# Side-chain changes in a minibinder against a YokE-like PH domain

A tyrosine, able both to stack against other side chains and to form hydrogen bonds, lies among the largely nonpolar strand residues of this site on a bacterial YokE-like PH domain-containing protein. Variants of an 88-residue minibinder were ranked against it. Nothing was measured in the laboratory: all structures and binding outcomes were computed.

Target sequence: MILDNVNPNDLFPTEKKGPSVLGIIEYQVQGENEFEGAFIATNERLIMNVDMNGQFYYRSISYNEIEKIDYDGQTIMFKFNIGNVPMHDIKSANVEMFVEYVKQHMIV

Starting binder sequence: GMTERDADEIVLAARIVRGYVGEKGEKLIDEFLEKMEKGGLSLEEKMEIFLEYADEIAEEVEKKKYSIDTVFHWFFMDTIKMLKAKAQ

Modelled complex:
Amino acid sequence: MILDNVNPNDLFPTEKKGPSVLGIIEYQVQGENEFEGAFIATNERLIMNVDMNGQFYYRSISYNEIEKIDYDGQTIMFKFNIGNVPMHDIKSANVEMFVEYVKQHMIV
Amino acid sequence: GMTERDADEIVLAARIVRGYVGEKGEKLIDEFLEKMEKGGLSLEEKMEIFLEYADEIAEEVEKKKYSIDTVFHWFFMDTIKMLKAKAQ
Repeated sequence: MILDNVNPNDLFPTEKKGPSVLGIIEYQVQGENEFEGAFIATNERLIMNVDMNGQFYYRSISYNEIEKIDYDGQTIMFKFNIGNVPMHDIKSANVEMFVEYVKQHMIV
Repeated sequence: GMTERDADEIVLAARIVRGYVGEKGEKLIDEFLEKMEKGGLSLEEKMEIFLEYADEIAEEVEKKKYSIDTVFHWFFMDTIKMLKAKAQ
């Protein structure tokens, strides 16, 4: 399975895939296990894919669930209404483009 | 109904959240895992075990939601919701 891509048949008819990021989602409290994950931005939503030791976990996230997104050059911090998700060791080339795209879609 | 992949998924989710819950939650999860991992169980029997433990484990997980990494809390709760939907 390719984490940072989406089957076009899984998108809404008006939905277009935008930029994506691939990296490591780490525990903030327990830090022992790290999972490879991706966020794929579209014109309608943020899609999260995580490889949970071979159990692939998919979640559709509305832009209104995102309170803030920050990038310090190494780590993206997603601040959602219910908690934070840090991503590090990012393998994607255009992280700043992804972050800016998400920020633009957080603005109504 | 429950598939073998579904059973593996809830076992994994429970193992992950076990690291964050208190003593009561740990005991409930240990009992659940012990029963789920016995040999010779049908998928129907595994679903019955899941339904027996799901609500109490979810309650203990919810008590610790601010201590559990958001992705793991999402994963566990989404798995519970999916399995309950399949039980109907």

In the starting model, binder helix 4 lay across the target's strands and met that tyrosine, Tyr57. Helix 1 and two loop residues of the binder made further contacts. Each mutation below was made in the binder and compared with the best design so far.

1. Asp69Pro replaced the loop residue just before helix 4, which touched target Tyr27 and hydrogen-bonded to the backbone of target Gln28. Predicted affinity was greatly improved, and the mutation was kept. The proline rested against target Glu26, while binder Val71 gained contact with target Ile25 and Glu26 and a backbone hydrogen bond to the latter. Binder Tyr20 left target Val29. Proline restricts the backbone, and probably steadied the start of the helix.

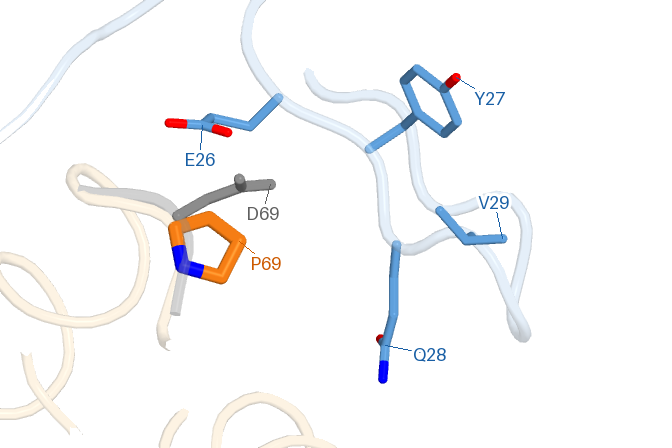
Asp69Pro, with the old side chain in gray, the new one in orange, and target Glu26, Tyr27, Gln28 and Val29 in blue. Dashes in these pictures mark polar contacts in a single prediction; a bond that most other predictions lack is treated as absent in the text.

2. Phe75Ser removed a helix 4 ring that lay against target Met52 and Tyr57. The variant showed greatly reduced predicted binding and was discarded. No reliable bound arrangement emerged. A small polar serine presumably could not cover these two large side chains.

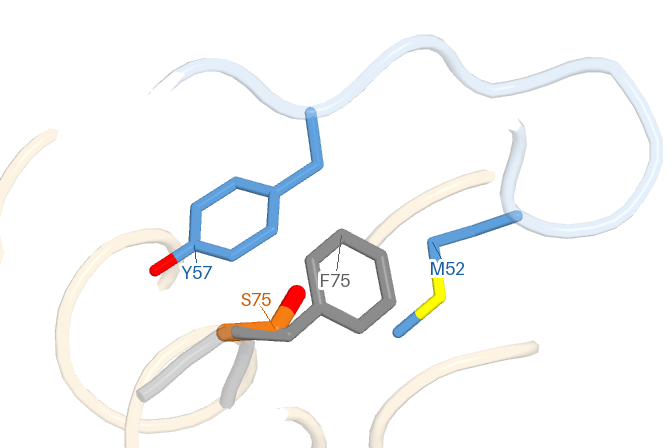
Phe75Ser superimposed on the earlier design's pose, with target Met52 and Tyr57.

3. Trp74Phe changed a helix 4 residue surrounded by target Met48, Tyr57, Arg59, Ile61, Phe80 and Ile82. The computed outcome was a steep decline in binding, so tryptophan stayed. Phenylalanine kept the backbone hydrogen bond to target Tyr57 but no longer reached Ile61 or Phe80, and binder Val71 and Phe72 lost touch with target Glu26. The single ring was probably too small for the pocket.

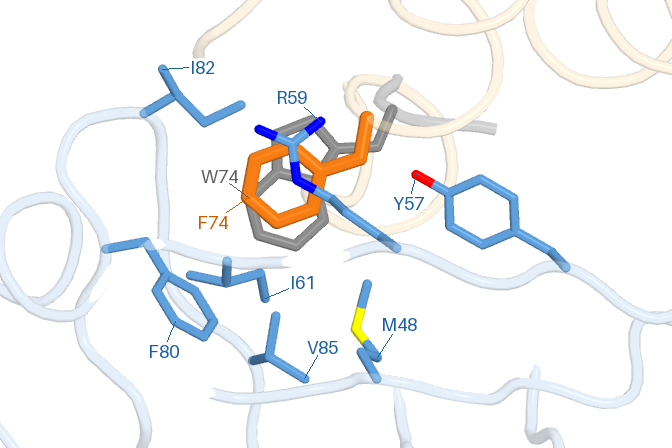
Trp74Phe among target Met48, Tyr57, Arg59, Ile61, Phe80 and Ile82.

4. Val71Arg replaced a helix 4 residue in contact with target Ile25, Glu26, Met48 and Val85. Bearing this mutation, the binder was predicted to bind far less strongly, and valine was retained. The complex could not be modelled with confidence. A long, charged side chain was probably hard to accommodate in this mostly nonpolar space.

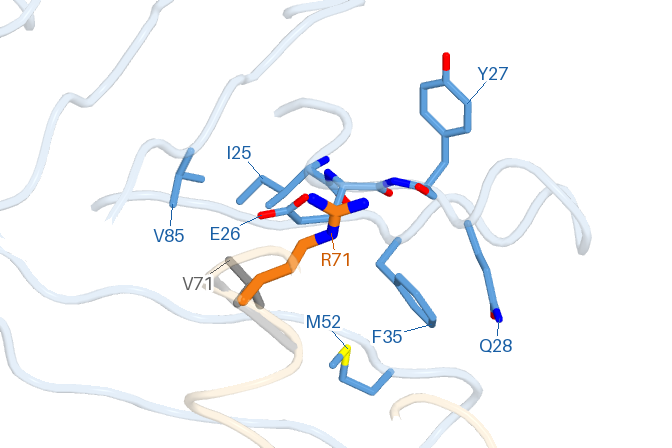
Val71Arg superimposed on the earlier design's pose, near target Ile25, Glu26, Tyr27 and Val85.

5. Trp74Tyr put a phenol in place of the indole that reached target Ile61 and Phe80. Introducing it sharply lowered predicted binding, and it was not kept. The binder's placement became uncertain. Tyrosine is aromatic, but it likely filled less of the pocket while bringing a hydroxyl among nonpolar groups.

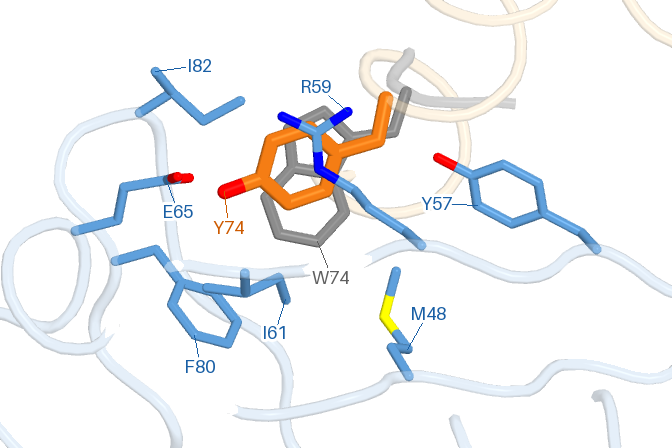
Trp74Tyr with target Met48, Tyr57, Arg59, Ile61, Glu65 and Phe80.

6. Trp74Val removed the rings altogether from the pocket lined by target Met48, Ile61 and Phe80. Compared with the best design so far, this was a much weaker binder in the predictions, and it was set aside. No dependable model of the complex resulted. A short, branched side chain presumably left the pocket mostly empty, suggesting that nonpolar character alone was insufficient.

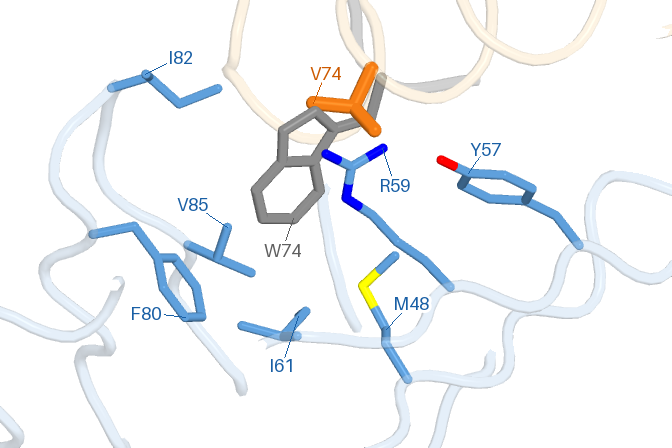
Trp74Val superimposed on the earlier design's pose, with target Met48, Tyr57, Ile61 and Phe80.

7. Glu9Arg reversed the charge of a helix 1 residue that only grazed target Gln55. Modelled affinity improved, and the mutation joined Asp69Pro. Arginine settled against Gln55 of the target. Binder Tyr20 regained target Val29, although binder Val71 lost its backbone hydrogen bond to target Glu26. The longer side chain may have reached the glutamine more easily while remaining comfortable in water.

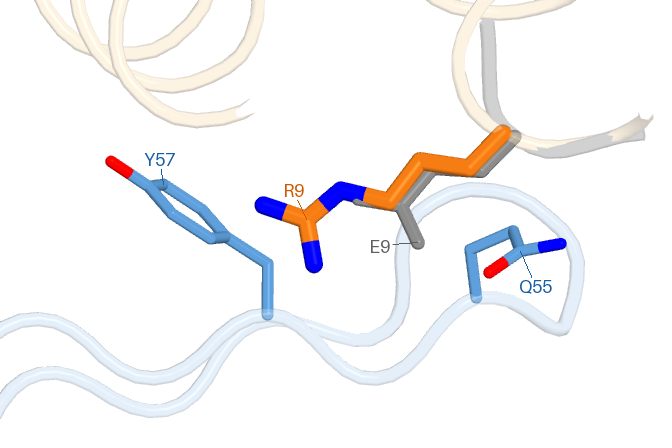
Glu9Arg beside target Gln55 and Tyr57.

8. Trp74Tyr was next made in the design carrying Arg9, where the tryptophan touched target Val85 as well as its earlier partners. The variant showed much poorer predicted binding, and tryptophan remained. Once more the binder could not be placed reliably. The helix 1 change apparently did not offset a poorly filled pocket.

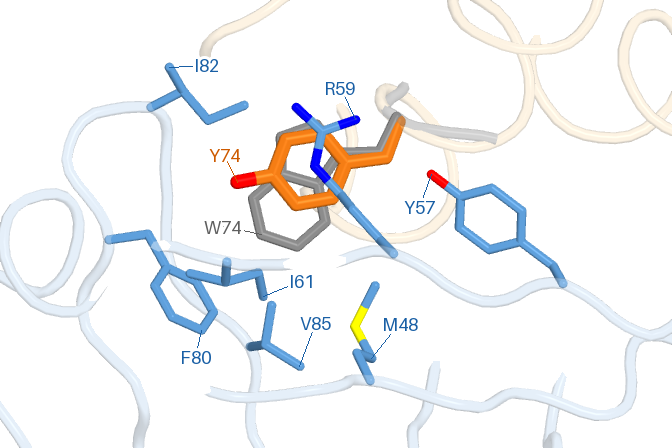
Trp74Tyr with target Met48, Tyr57, Ile61, Phe80, Ile82 and Val85.

9. Ile16Phe enlarged a helix 1 residue that touched target Phe35. The computed result was an improvement in binding, and the mutation was carried forward. The ring met both Phe35 and Met52 of the target. Binder Val71 gained target Met52 and a backbone hydrogen bond to target Tyr27, while binder Leu12 lost that methionine. A broad aromatic face probably covered this nonpolar patch more fully.

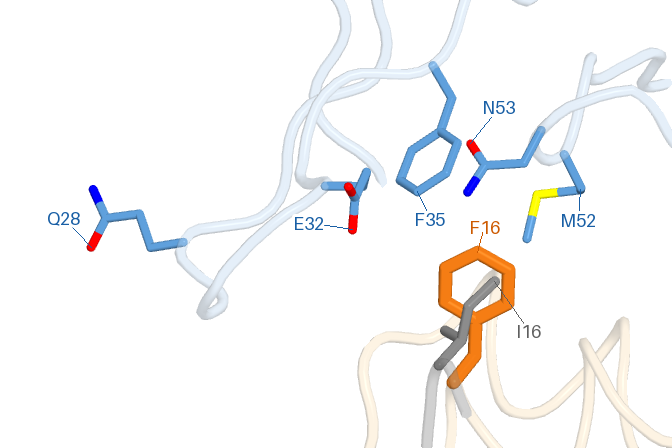
Ile16Phe near target Glu32, Phe35, Met52 and Asn53.

10. Tyr20Asp replaced a loop residue that leaned on target Val29. With this mutation, the binder was expected to bind about as strongly as before, and the best design so far stood. Aspartate made no lasting contact with the target, while binder Leu12 picked up target Asn53. The tyrosine's contact, which had already come and gone, seemed to contribute little.

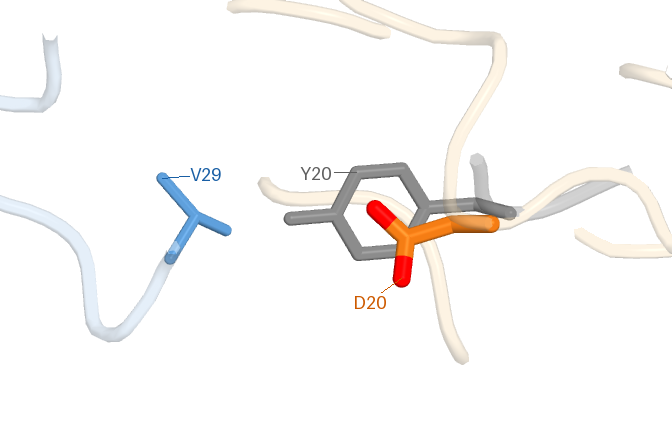
Tyr20Asp with target Val29.

11. Phe75Trp enlarged the ring lying against target Met52 and Tyr57. Introducing it lowered predicted binding, so phenylalanine was retained. Tryptophan kept both partners and added target Gln55, but its backbone no longer hydrogen-bonded to target Tyr57, and binder Arg9 and Leu12 lost the glutamine. The extra bulk may have nudged helix 1 away. Together with the serine result, this suggested a space sized for one ring.

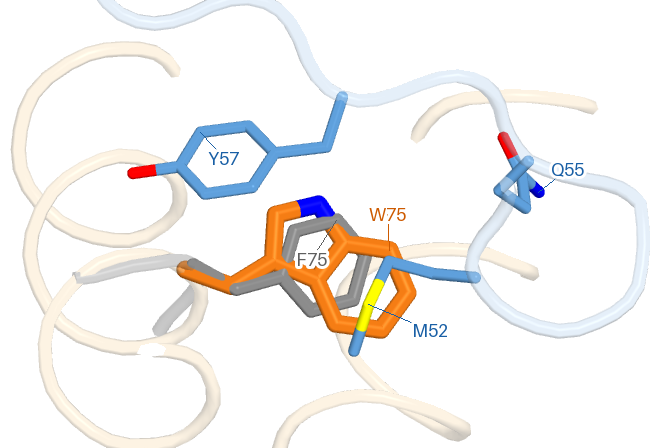
Phe75Trp with target Met52, Gln55 and Tyr57.

12. Pro69Asp restored the starting residue where proline now touched target Tyr27. This variant was a weaker predicted binder than the best design so far, and proline stayed. Aspartate only brushed target Glu26, Tyr27 and Gln28. Binder Thr70 lost target Ile82, and binder Val71 lost both its packing and its backbone hydrogen bond with target Tyr27. These losses supported the inference that proline positioned its neighbours.

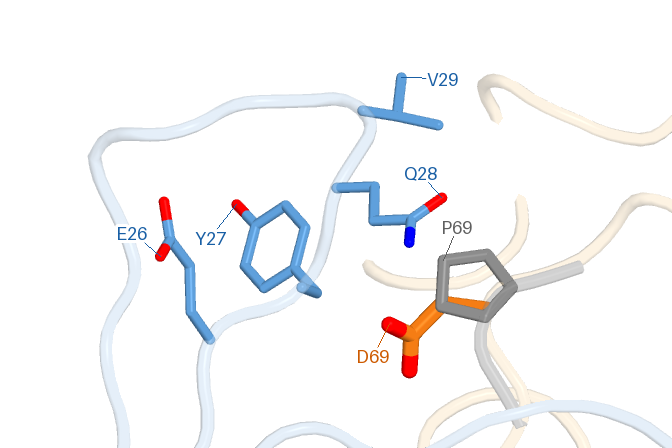
Pro69Asp beside target Glu26, Tyr27, Gln28 and Val29.

13. Phe16Ala cut the side chain spanning target Phe35 and Met52 down to a methyl group. Predicted affinity was compromised, and the mutation was dropped. Alanine had no persistent target contact, and target Met52 lost binder Val71 while regaining binder Leu12. The order at this position, phenylalanine above both isoleucine and alanine, was consistent with a benefit from covering more nonpolar surface.

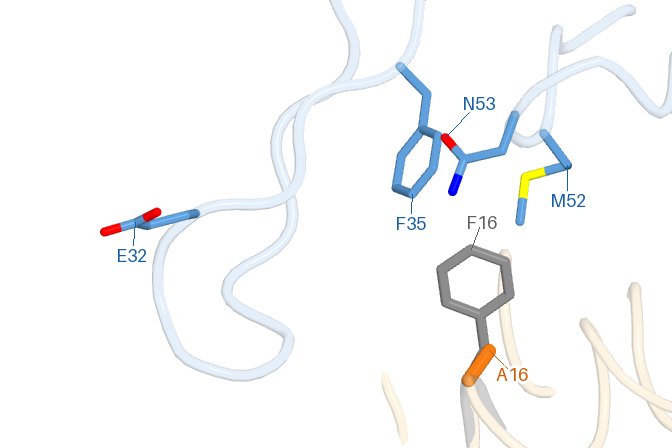
Phe16Ala near target Glu32, Phe35, Met52 and Asn53.

14. Arg5Lys altered a helix 1 residue that hydrogen-bonded to the backbone of target Gly54 and, through its own backbone, to target Gln55. The variant showed essentially unchanged computed binding, and arginine was left in place. Lysine lost the bond to the glycine but kept the one to the glutamine and also lay against it. The lost bond was perhaps minor, or offset by the new contact.

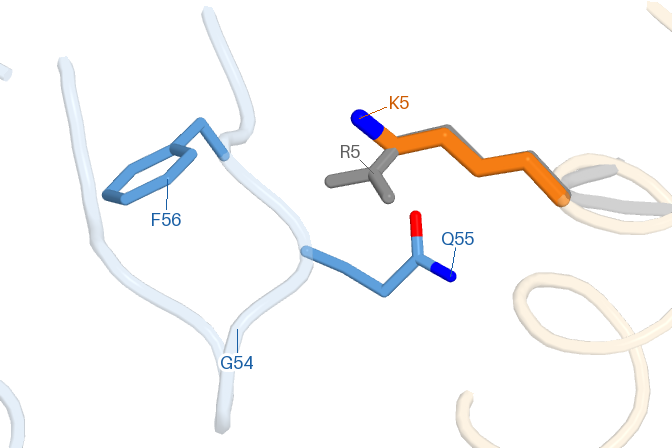
Arg5Lys with target Gly54, Gln55 and Phe56.

15. Arg9Phe placed an aromatic ring where arginine lay along target Gln55. The predicted outcome was a large decline in binding, and arginine was kept. Phenylalanine still touched the glutamine, but binder Arg5 lost its backbone hydrogen bond to it, and binder Phe72 lost target Tyr27. A rigid nonpolar ring may have suited this polar edge poorly, though the contacts did not fully explain so large an effect.

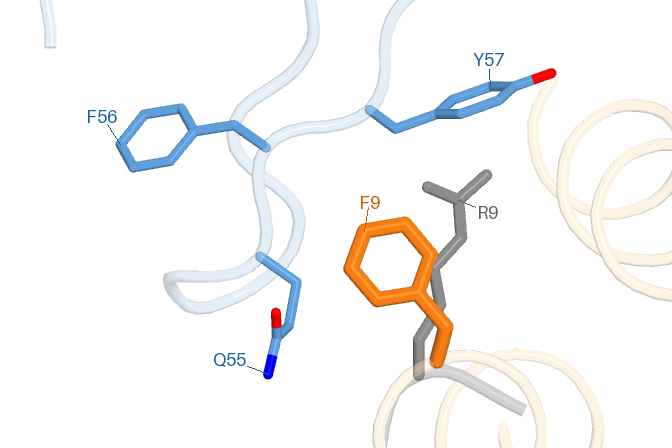
Arg9Phe with target Gln55, Phe56 and Tyr57.

16. Asp8Asn neutralized a helix 1 residue that scarcely reached target Gln55. Carrying this mutation, the binder bound with about the same predicted strength, and the change was not adopted. Asparagine made the same glancing contact, while binder His73 lost target Ile82. The charge at this peripheral position appeared to matter little.

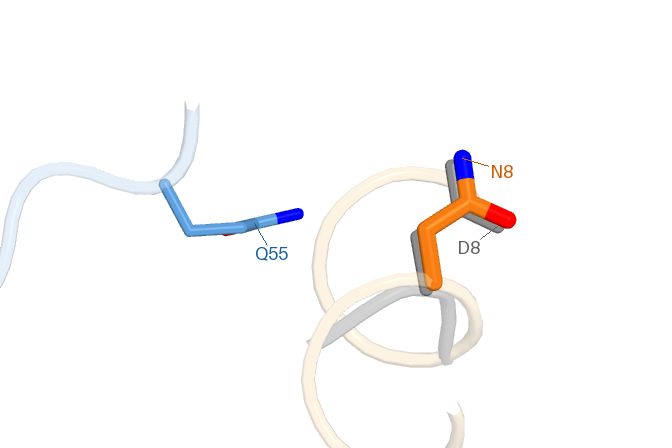
Asp8Asn beside target Gln55.

17. Asp78Phe replaced a helix 4 carboxylate that touched and hydrogen-bonded to target Tyr57 and formed a salt bridge with target Arg59. Introducing it greatly lowered modelled binding, so aspartate remained. No trustworthy bound structure was obtained. Phenylalanine can supply neither polar interaction, which probably accounted for the loss.

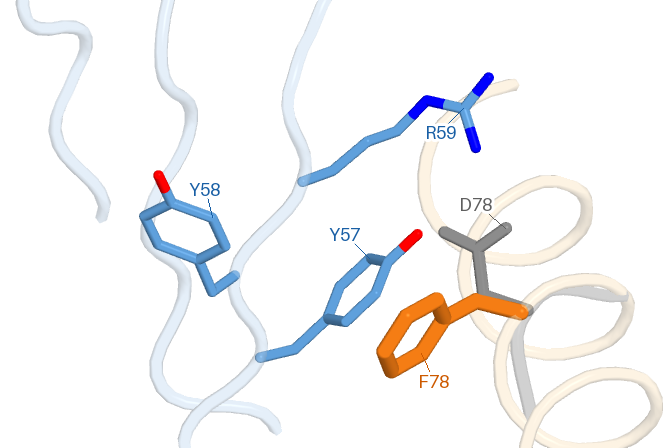
Asp78Phe superimposed on the earlier design's pose, with target Tyr57, Tyr58 and Arg59.

18. Leu12Phe enlarged a helix 1 residue resting on target Gln55. Relative to the best design so far, the variant was predicted to be a weaker binder, and leucine was retained. Phenylalanine touched the same glutamine and no other contacts changed, so the contacts left this result unexplained.

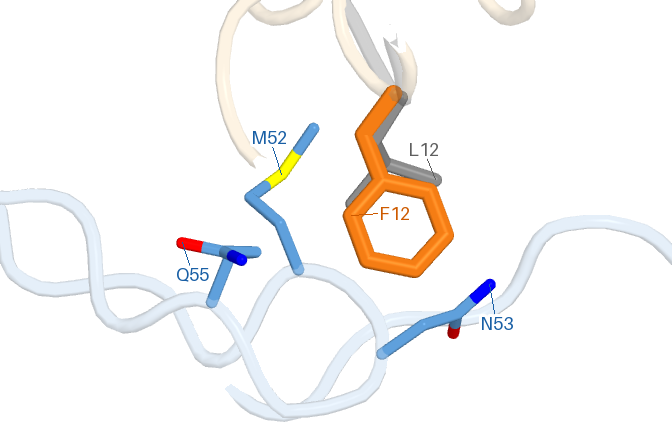
Leu12Phe near target Met52, Asn53 and Gln55.

The best design overall was Glu9Arg + Ile16Phe + Asp69Pro. Its interface was modelled with confidence, and its predicted binding ranked far above that of the start.

Final binder sequence: GMTERDADRIVLAARFVRGYVGEKGEKLIDEFLEKMEKGGLSLEEKMEIFLEYADEIAEEVEKKKYSIPTVFHWFFMDTIKMLKAKAQ

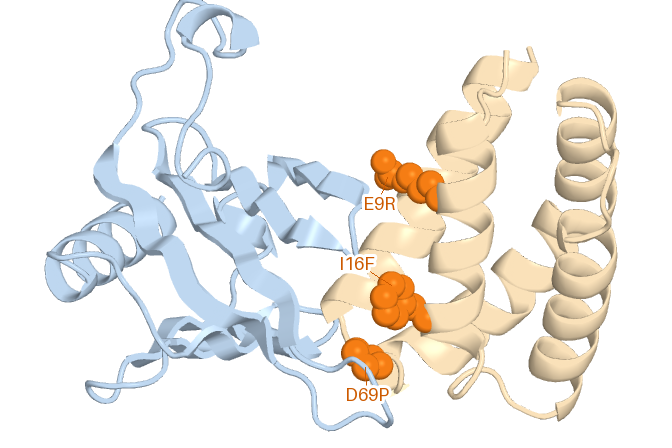
The whole final complex, with the target in pale blue, the binder in pale orange, and the side chains that differ from the start as orange spheres.

For this target, the predictions favored an interface carried by binder helix 4. They called for tryptophan at position 74 to reach target Ile61 and Phe80, a compact nonpolar valine at 71, phenylalanine at 75 against target Met52 and Tyr57, and aspartate at 78 to pair with target Tyr57 and Arg59. Around this core they preferred proline at binder position 69, phenylalanine at 16 over target Phe35 and Met52, and arginine at 9 beside target Gln55. Binder positions 5, 8 and 20 each tolerated the one replacement tried.

The predictions disfavored smaller side chains at binder positions 16 and 74, serine or tryptophan at 75, arginine at 71, aspartate at 69, and phenylalanine at 9, 12 or 78. An added ring was favored where it met nonpolar target surface, and disfavored where it faced the glutamine or displaced a salt bridge.